Side-chain swaps in an antibody Fv against a DUF2007 protein

The binder covers a largely helical surface of a DUF2007 domain-containing protein from Cytophagia. Several isoleucines and a tyrosine lie among polar side chains here, beside a glutamate and a short loop near the C-terminus.

Target sequence: MIPSHWEKVFETSFQHRAEIAREYLEQQGISAVIINKQDSSYHFGKCELYVPVKDAIIAKTIIVNEISFG

Starting Fv: VH: QVQLQQPGAELVKPGASVKLSCKASGYTDTGGRNHWVKQRPGHGLEWIGEIDPENGKTNYNEKIQKKATLTADKSSSTAFMQLSSLTSEDSAVYYCARRLQGSSSVVWGAGTTVTVSS VL: DILLTQSPAILSVSPGERVSFSCRASQSIDGVLHWYQQRTNGSPRLLIKYANFRISGIPSRFSGSGSGTDFTLSINSVESEDIANYYCQQVLERSRTFGSGTKLEIK

Predicted structure:
């Protein structure tokens, strides 16, 4: 269940990538939660990363600018 | 500890091209990106662009006329910027910088002074 | 186009004084703004990222604040080593524009 006033800022098929992003955002003082939607369909769905709406633009920018998943 | 090595100076003629190098020494991670910044004498900083050395993907400053082509050689840990059709306005110090994934800071080279002179 | 206006061009203060650098964006950039220091003949040095996150190793006398269009870099008690140019940079748009800079002088 997604908390009120939170926005999806990242999604990936790879759970470890969502964890890397969540940890990095927490280090920057941005609260982040992962919703793993893969559990409802083994071959479908993604891990989704949510942050408070007030932090969404900064979080998206951090993920694009500071994190490389290879 | 990562360091970026840049040649100190390049003297070139108007209309020519020059290829500037930025060699990383020490350990580098796979998440870093190389950035290039121009500074004309007595002026501020101007972001030129960035390159991801893992896949060669580039992003350039959309607000300036493109003079630069960014490339990277992963095997030698070297990023390159080629500047073409040089004019006196291209005389500047050109800095390379590297953001390291897992670091909160950016590593900077000492800059290359390019002088365009007839 | 996001333009960054830094004012004033020169700040002249006595050692130990508090100083504030202003950066104003022509449109909202939320908190997506960095602050750099550049000493004479030196490379730029990142001080603050995303408006208020001080970089590891930067002295605690430096702080950043602001959101939207108005941003401030502050030095609590200026030291002689702080003589430099200070630049803001927006990183929301791909141009990643720098401001024109403010020179800090100690007098």
């Amino acid at each position: 269940m997604i908390p009120s006033h939170w926005e999806k800022v990242f999604e990936t098929s790879f759970q470890h990538r969502a964890e890397i992003a969540r940890e990095y955002l927490e280090q920057q003082g941005i609260s982040a939660v992962i919703i793993n939607k893969q559990d409802s369909s083994y071959h479908f769905g993604k891990c989704e990363l949510y942050v408070p709406v007030k932090d969404a633009i900064i979080a998206k920018t951090i993920i694009v600018n500071e994190i490389s998943f290879g | 500890q990562v360091q970026l090595q840049q040649p100190g100076a390049e003297l070139v003629k108007p209309g020519a091209s020059v290829k500037l190098s930025c060699k990383a020494s020490g350990y580098t991670d796979t998440g870093g990106r190389n950035h290039w910044v121009k500074q004309r004498p007595g002026h501020g900083l101007e972001w030129i662009g960035e390159i991801d050395p893992e896949n060669g993907k580039t992003n350039y400053n959309e607000k300036i006329q493109k003079k630069a082509t960014l490339t990277a050689d992963k095997s030698s840990s070297t990023a390159f910027m080629q500047l073409s059709s040089l004019t006196s306005e291209d005389s500047a110090v050109y800095y390379c910088a590297r953001r390291l994934q897992g670091s909160s800071s950016v590593v900077w080279g000492a800059g290359t002074t390019v002088t365009v002179s007839s | 186009d996001i333009l960054l206006t830094q004012s004033p061009a020169i700040l002249s203060v006595s050692p130990g004084e508090r100083v504030s650098f202003s950066c104003r964006a022509s449109q909202s950039i939320d908190g997506v703004l960095h602050w750099y220091q550049q000493r004479t003949n030196g490379s730029p040095r990142l001080l603050i990222k995303y408006a208020n996150f001080r970089i590891s190793g930067i002295p605690s006398r430096f702080s950043g604040s602001g959101s939207g269009t108005d941003f401030t870099l502050s030095i609590n008690s200026v030291e002689s080593e702080d003589i430099a140019n200070y630049y803001c940079q927006q990183v929301l748009e791909r141009s990643r524009t720098f401001g024109s800079g403010t020179k800090l002088e100690i007098k």

HC and LC mark the binder's heavy and light chains, and residues without either label belong to the target. Numbering runs sequentially along each chain and follows no antibody scheme. All structures are computed, so every effect on binding is a prediction, with no measurement behind it.

At the start, which is the first running best, the LC lies over target Ile57, Ile58, Thr61 and Ile62 and also reaches Tyr24, Gln28, Asn65 and Glu66. The HC meets the stretch from Val64 to Ser68.

1. This mutant combines two swaps in CDR-H3, HC Arg99 to Gln and HC Gly102 to Leu. The arginine forms a salt bridge with target Glu66, while the glycine has no steady contact. The mutant is predicted to bind more avidly than the start and becomes the running best. HC Gln99 rests against Glu66 and hydrogen-bonds to its backbone, and HC Leu102 only grazes Gln27. Nearby, HC Gln101 gains contact with Tyr24, and HC Ser104 bonds to Gln27 and Gln28. The loop may settle better as a whole, but neither swap can be credited alone.

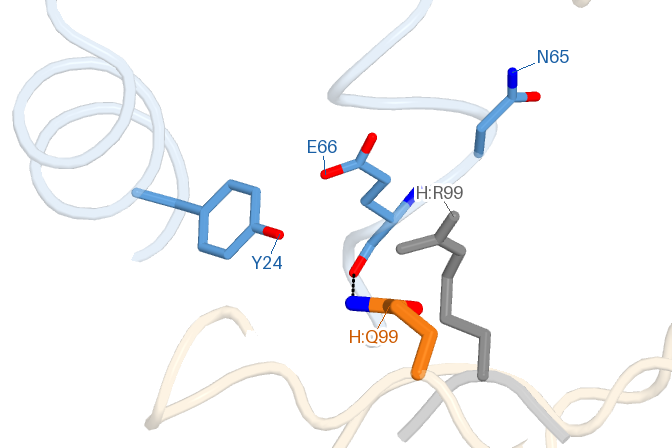
HC Arg99 to Gln, with the old side chain gray, the new one orange, and target Tyr24, Asn65 and Glu66 blue. Here and below, any dashes link polar atoms that lie close in one sampled model; the text counts only contacts that most of the models share.

2. HC Ser104 to Asp replaces the serine that hydrogen-bonds to target Gln27 and Gln28. Taken alone, this swap is expected to leave the target less tightly bound than by the running best, and it is dropped. The aspartate finds no steady partner, HC Gln101 leaves Tyr24, and LC Lys49 loses its bond to Gln28. A negative charge seems a poor match for this neutral, polar edge.

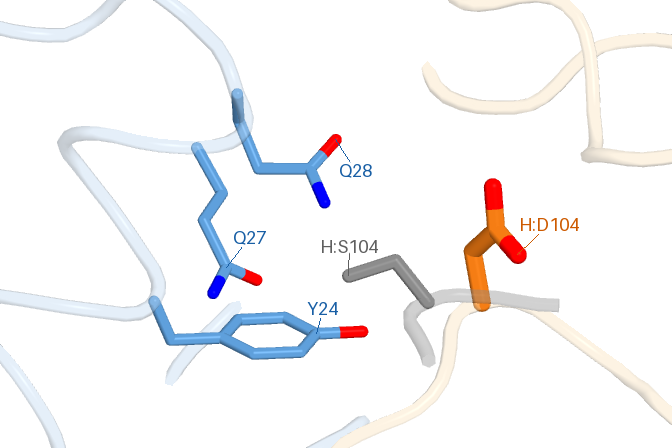
HC Ser104 to Asp beside target Tyr24, Gln27 and Gln28.

3. HC Gln101 to Lys comes with LC Val32 to His in CDR-L1. The glutamine lies against target Tyr24 and Ile67 and bonds to the Ser68 backbone, while the valine touches Thr61. Following these swaps, the target is expected to be bound far worse, and neither is kept. The mutant cannot be placed reliably on the target, so contacts offer no explanation and the two effects remain inseparable.

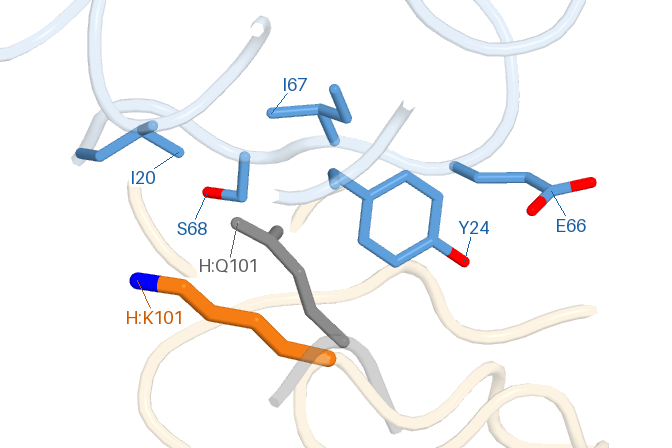
HC Gln101 to Lys, overlaid on the earlier pose, near target Tyr24, Ile67 and Ser68.

4. LC Lys49 to Asn alters a framework residue that forms a salt bridge with target Glu66 and a hydrogen bond with Gln28. The mutant is predicted to bind far worse, so the lysine stays. No dependable binding arrangement emerges. Asparagine is shorter and uncharged, and the likely cost is the charge pairing with Glu66.

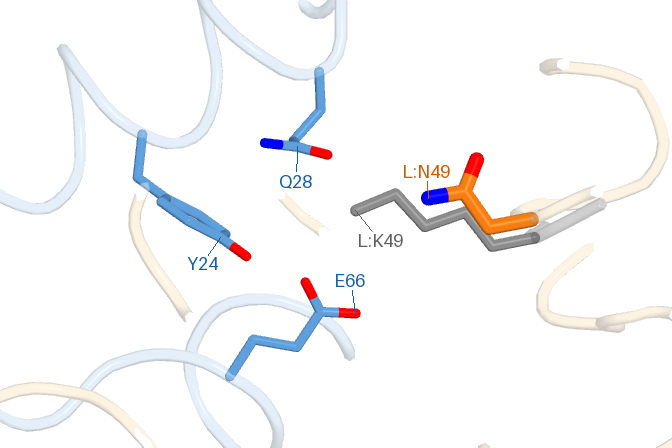
LC Lys49 to Asn, overlaid on the earlier pose, with target Tyr24, Gln28 and Glu66.

5. HC Gln101 to Ile puts a branched hydrocarbon where the glutamine touches target Tyr24 and Ile67 and bonds to the Ser68 backbone. Predicted verdict: an impaired binder, not carried forward. The isoleucine sits against Tyr24 and Glu66 without the Ser68 bond. LC Lys49 gains a bond to Tyr24, but those from HC Gln99 to the Glu66 backbone and from HC Ser104 to Gln28 disappear. The new contacts apparently do not repay these polar losses.

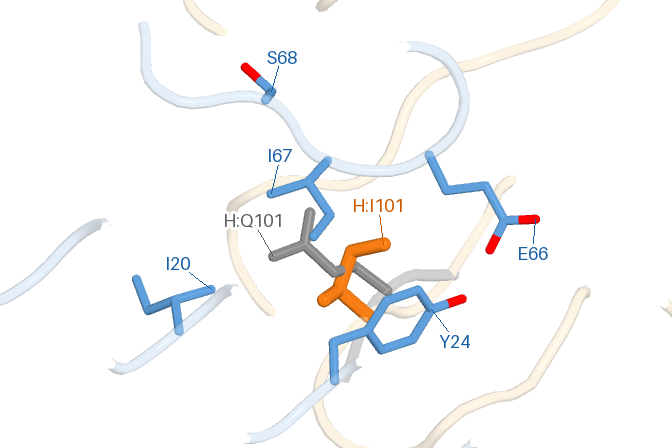
HC Gln101 to Ile among target Tyr24, Glu66, Ile67 and Ser68.

6. HC Gln101 to Tyr exchanges the same glutamine, with its contacts to target Tyr24, Ile67 and Ser68, for a phenol ring. The computed interface is likely better than that of the running best, and the mutant takes its place. The tyrosine lies along Glu66, Ile67 and Ser68. HC Leu102 now nestles against Ile20 and Tyr24 and makes a backbone-to-backbone hydrogen bond with Glu66. This seating of the leucine plausibly outweighs the hydrogen bonds lost by HC Arg33, HC Asp52 and HC Gln99.

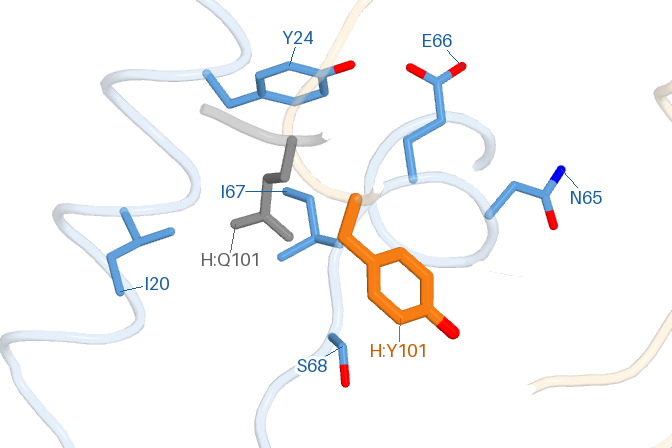
HC Gln101 to Tyr with target Ile20, Tyr24 and Asn65 through Ser68.

7. HC Tyr101 to Phe removes the hydroxyl from the ring lying along target Glu66, Ile67 and Ser68. This mutant is predicted to bind less avidly than the running best, which stands. The phenylalanine touches Ile20, Tyr24 and Ile67, while HC Leu102 loses Ile20, Tyr24 and its backbone bond. HC Arg33 and HC Asp52 regain hydrogen bonds. Without a polar tip, the ring seems to compete with the leucine for the same hydrophobic patch.

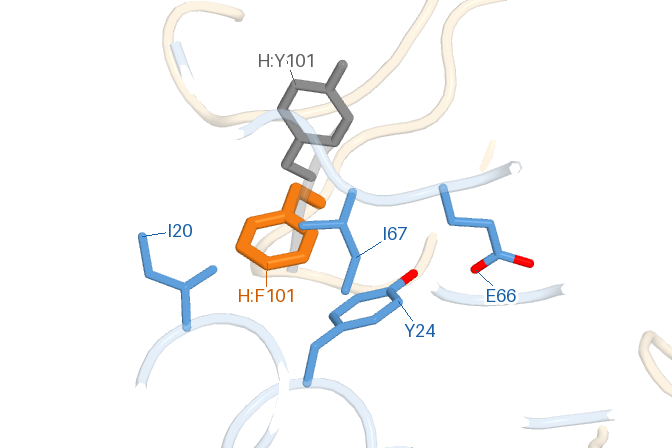
HC Tyr101 to Phe, with the old binder overlaid on the new pose, near target Ile20, Tyr24, Glu66 and Ile67.

8. HC Ser104 to Pro changes a residue that by now only brushes target Tyr24. On its own, the swap gives predicted binding about as tight as that of the running best, and the serine is retained. The proline leans on Gln27 and Gln28, and HC Arg33 and HC Asp52 add hydrogen bonds. However, HC Tyr101 leaves Glu66, and HC Leu102 loses Ile67 and its backbone bond to Glu66. Gains and losses appear to cancel.

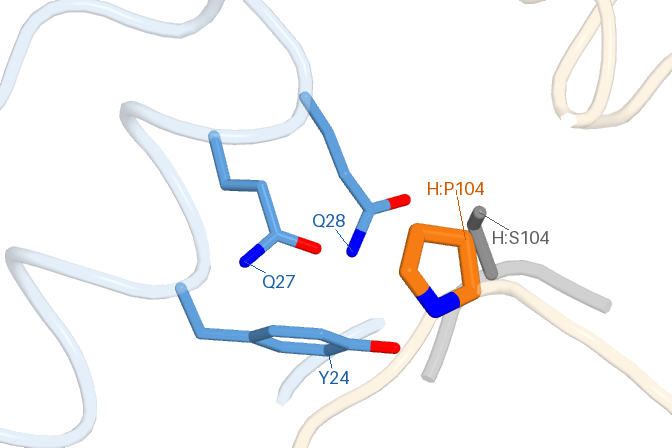
HC Ser104 to Pro beside target Tyr24, Gln27 and Gln28.

9. HC Gln99 to Lys places a positive charge where the glutamine now only skims target Asn65 and Glu66. After this swap, the target is expected to be bound worse than by the running best, so the glutamine stays. The lysine makes no lasting contact. HC Tyr101 leaves Glu66 and HC Leu102 loses its backbone bond, although other hydrogen bonds appear. A nearby glutamate does not guarantee a salt bridge, and the lysine may simply unsettle the loop.

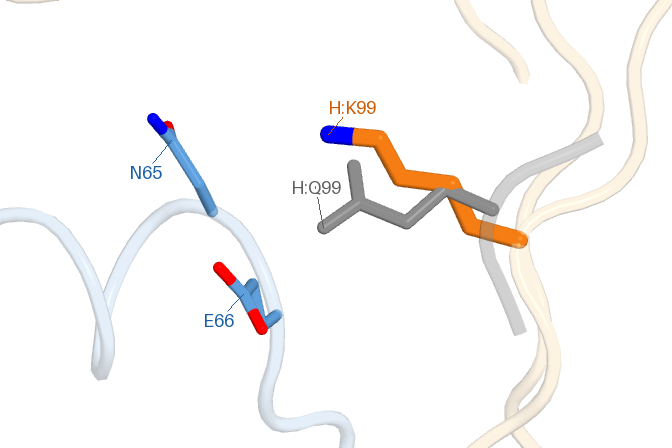
HC Gln99 to Lys near target Asn65 and Glu66.

10. HC Tyr101 to His puts a smaller, more polar ring at the position covering target Glu66, Ile67 and Ser68. As modelled, the mutant binds far worse and is set aside. The histidine keeps only Ile67, and HC Leu102 loses Ile20, Tyr24 and its backbone bond, while HC Arg33 and HC Asp52 gain hydrogen bonds. Histidine probably covers too little of this stretch to hold the neighbouring leucine in place.

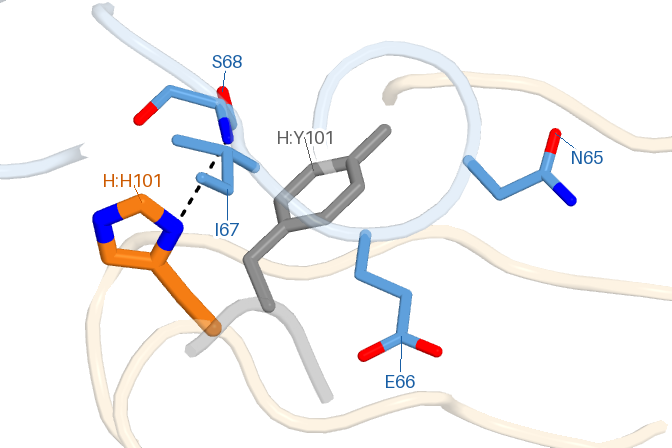
HC Tyr101 to His with target Asn65, Glu66, Ile67 and Ser68.

11. HC Leu102 to Thr shortens the residue that contacts target Ile20, Tyr24 and Ile67 and pairs its backbone with that of Glu66. Predicted verdict: a greatly impaired binder, leaving the running best unchanged. The modelled complex is too uncertain to yield new contacts. A small, partly polar side chain presumably cannot cover the hydrophobic patch as leucine does.

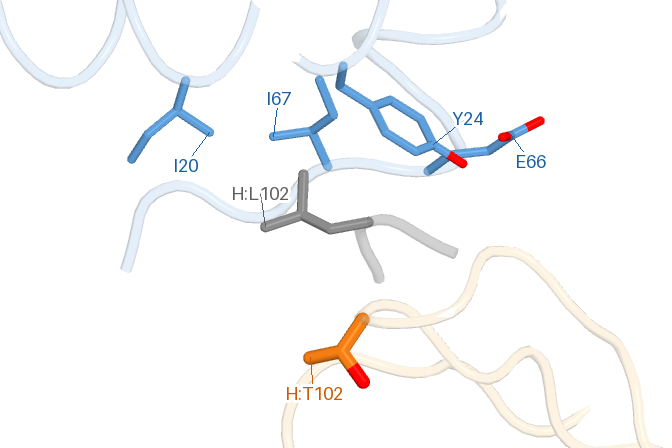
HC Leu102 to Thr, overlaid on the earlier pose, with target Ile20, Tyr24, Glu66 and Ile67.

12. HC Arg33 to Leu, in CDR-H1, replaces a side chain that bonds to the target Val64 backbone and rests on Asn65. The computed interface is likely far worse than that of the running best, and the arginine is kept. No trustworthy placement is found. Arginine can donate hydrogen bonds to backbone carbonyls exposed at a helix end, and the leucine side chain's inability to do so may explain the drop.

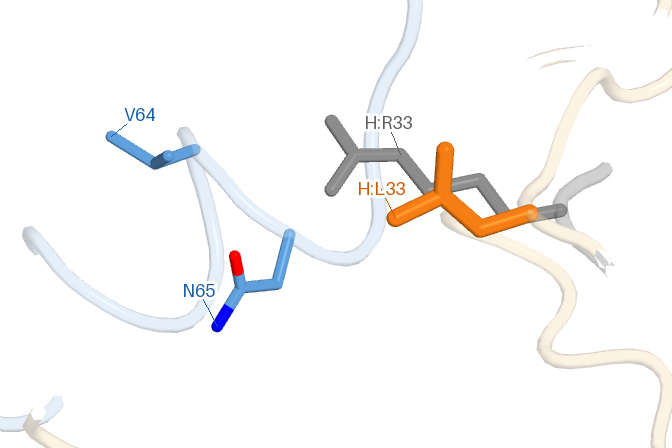
HC Arg33 to Leu, overlaid on the earlier pose, beside target Val64 and Asn65.

13. LC Gly31 to Leu in CDR-L1 is paired with LC Tyr50 to His in CDR-L2. The glycine hardly reaches target Ile58, whereas the tyrosine lies on Ile58, Ile62 and Glu66 and hydrogen-bonds to Glu66. The mutant is predicted to bind far less avidly than the running best, and both swaps are dropped. Its position on the target is unresolved. Lost tyrosine contacts, crowding by the leucine, or both could be responsible.

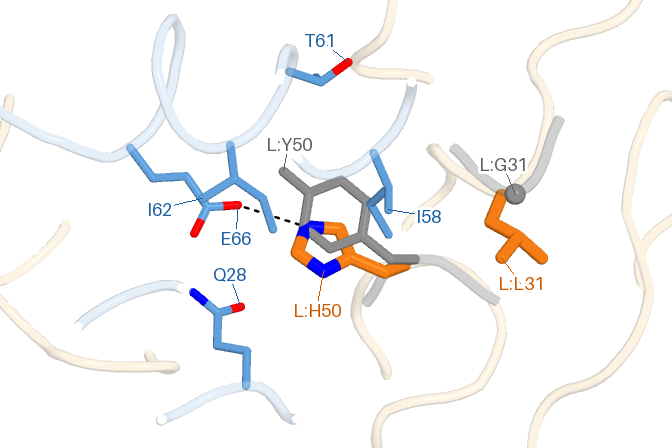
LC Tyr50 to His and LC Gly31 to Leu near target Ile58, Thr61, Ile62 and Glu66.

14. LC Phe53 to Lys changes a CDR-L2 ring that rests against target Gln28. With this swap alone, the mutant is expected to bind more tightly, and it becomes the running best. The lysine hydrogen-bonds to the Gln28 backbone, with no other contact changes evident. A flexible donor seems to suit this polar spot better than a hydrophobic ring.

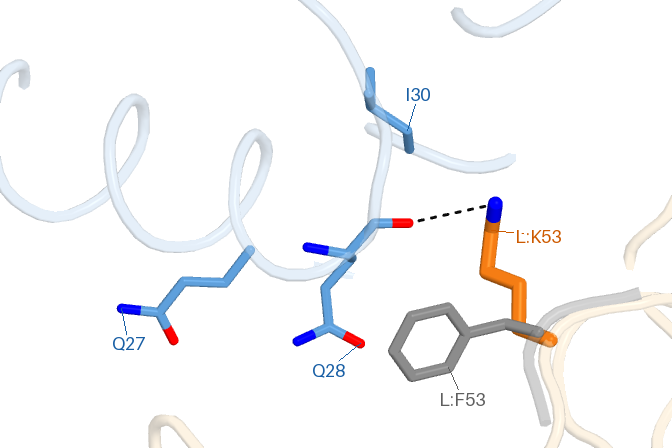
LC Phe53 to Lys beside target Gln27, Gln28 and Ile30.

15. LC Tyr50 to Met replaces the ring that spans target Ile58, Thr61, Ile62 and Glu66 and bonds to Glu66. Following the swap, the target is predicted to be bound far worse, so the tyrosine remains. No convincing complex forms in the model. Methionine is hydrophobic but has neither a flat ring nor a hydroxyl, which suggests that hydrophobicity alone is insufficient here.

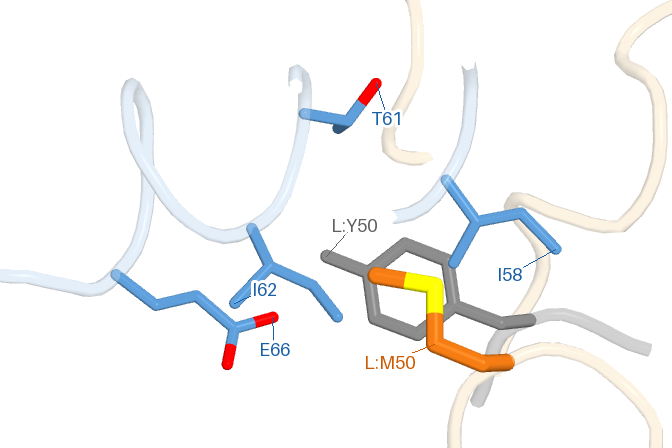
LC Tyr50 to Met with target Ile58, Thr61, Ile62 and Glu66.

16. LC Tyr50 to Pro acts on the same tyrosine, with its Glu66 hydrogen bond and its contacts along the target helix. The mutant is computed to bind far worse and is not kept. Its contacts cannot be assigned with confidence. Proline probably fails to reach across the helix, and it may also distort CDR-L2.

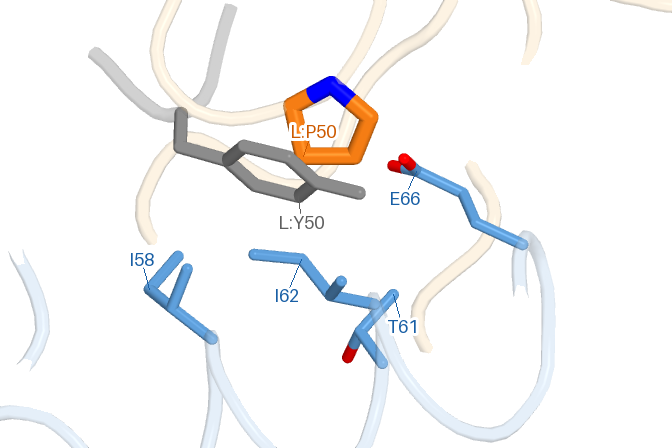
LC Tyr50 to Pro with target Ile58, Thr61, Ile62 and Glu66.

The overall best is mutant 14, which carries HC Arg99 to Gln, HC Gln101 to Tyr, HC Gly102 to Leu and LC Phe53 to Lys. It is predicted to bind far better than the start, with moderate confidence in the modelled interface.

Final Fv: VH: QVQLQQPGAELVKPGASVKLSCKASGYTDTGGRNHWVKQRPGHGLEWIGEIDPENGKTNYNEKIQKKATLTADKSSSTAFMQLSSLTSEDSAVYYCARQLYLSSSVVWGAGTTVTVSS VL: DILLTQSPAILSVSPGERVSFSCRASQSIDGVLHWYQQRTNGSPRLLIKYANKRISGIPSRFSGSGSGTDFTLSINSVESEDIANYYCQQVLERSRTFGSGTKLEIK

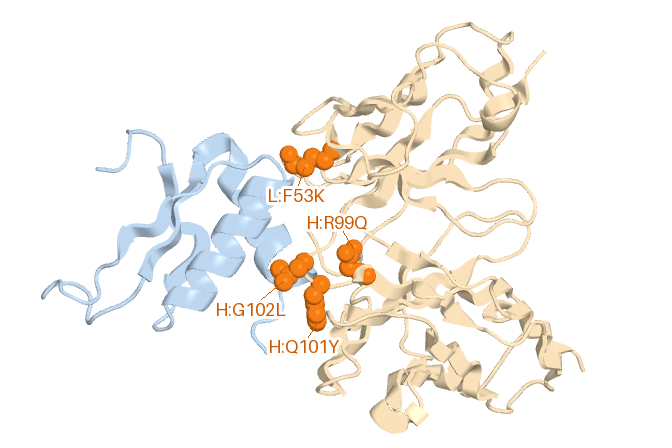
The whole final complex, with the target pale blue, the binder pale orange, and side chains that differ from the start as orange spheres.

The predictions favor a binder that surrounds target Glu66 and covers the hydrophobic surface around it. On the LC, that means a long, positive side chain at position 49 for the salt bridge and a tyrosine at 50 to span Ile58, Thr61 and Ile62 while bonding to Glu66. A donor such as lysine at LC 53 suits the Gln28 backbone. On the HC, they favor arginine at 33 for the helix end, tyrosine at 101 along Glu66 to Ser68, and leucine at 102 against Ile20, Tyr24 and Ile67. The last two appear coupled, since the residue at HC 101 influences where the leucine sits.

The predictions argue against shortening LC Lys49 or HC Leu102 to the polar residues tried, replacing either tyrosine, or making HC 33 hydrophobic. They also disfavor charges that find no partner, as with lysine at HC 99 and aspartate at HC 104, where neutral serine and proline do about equally well.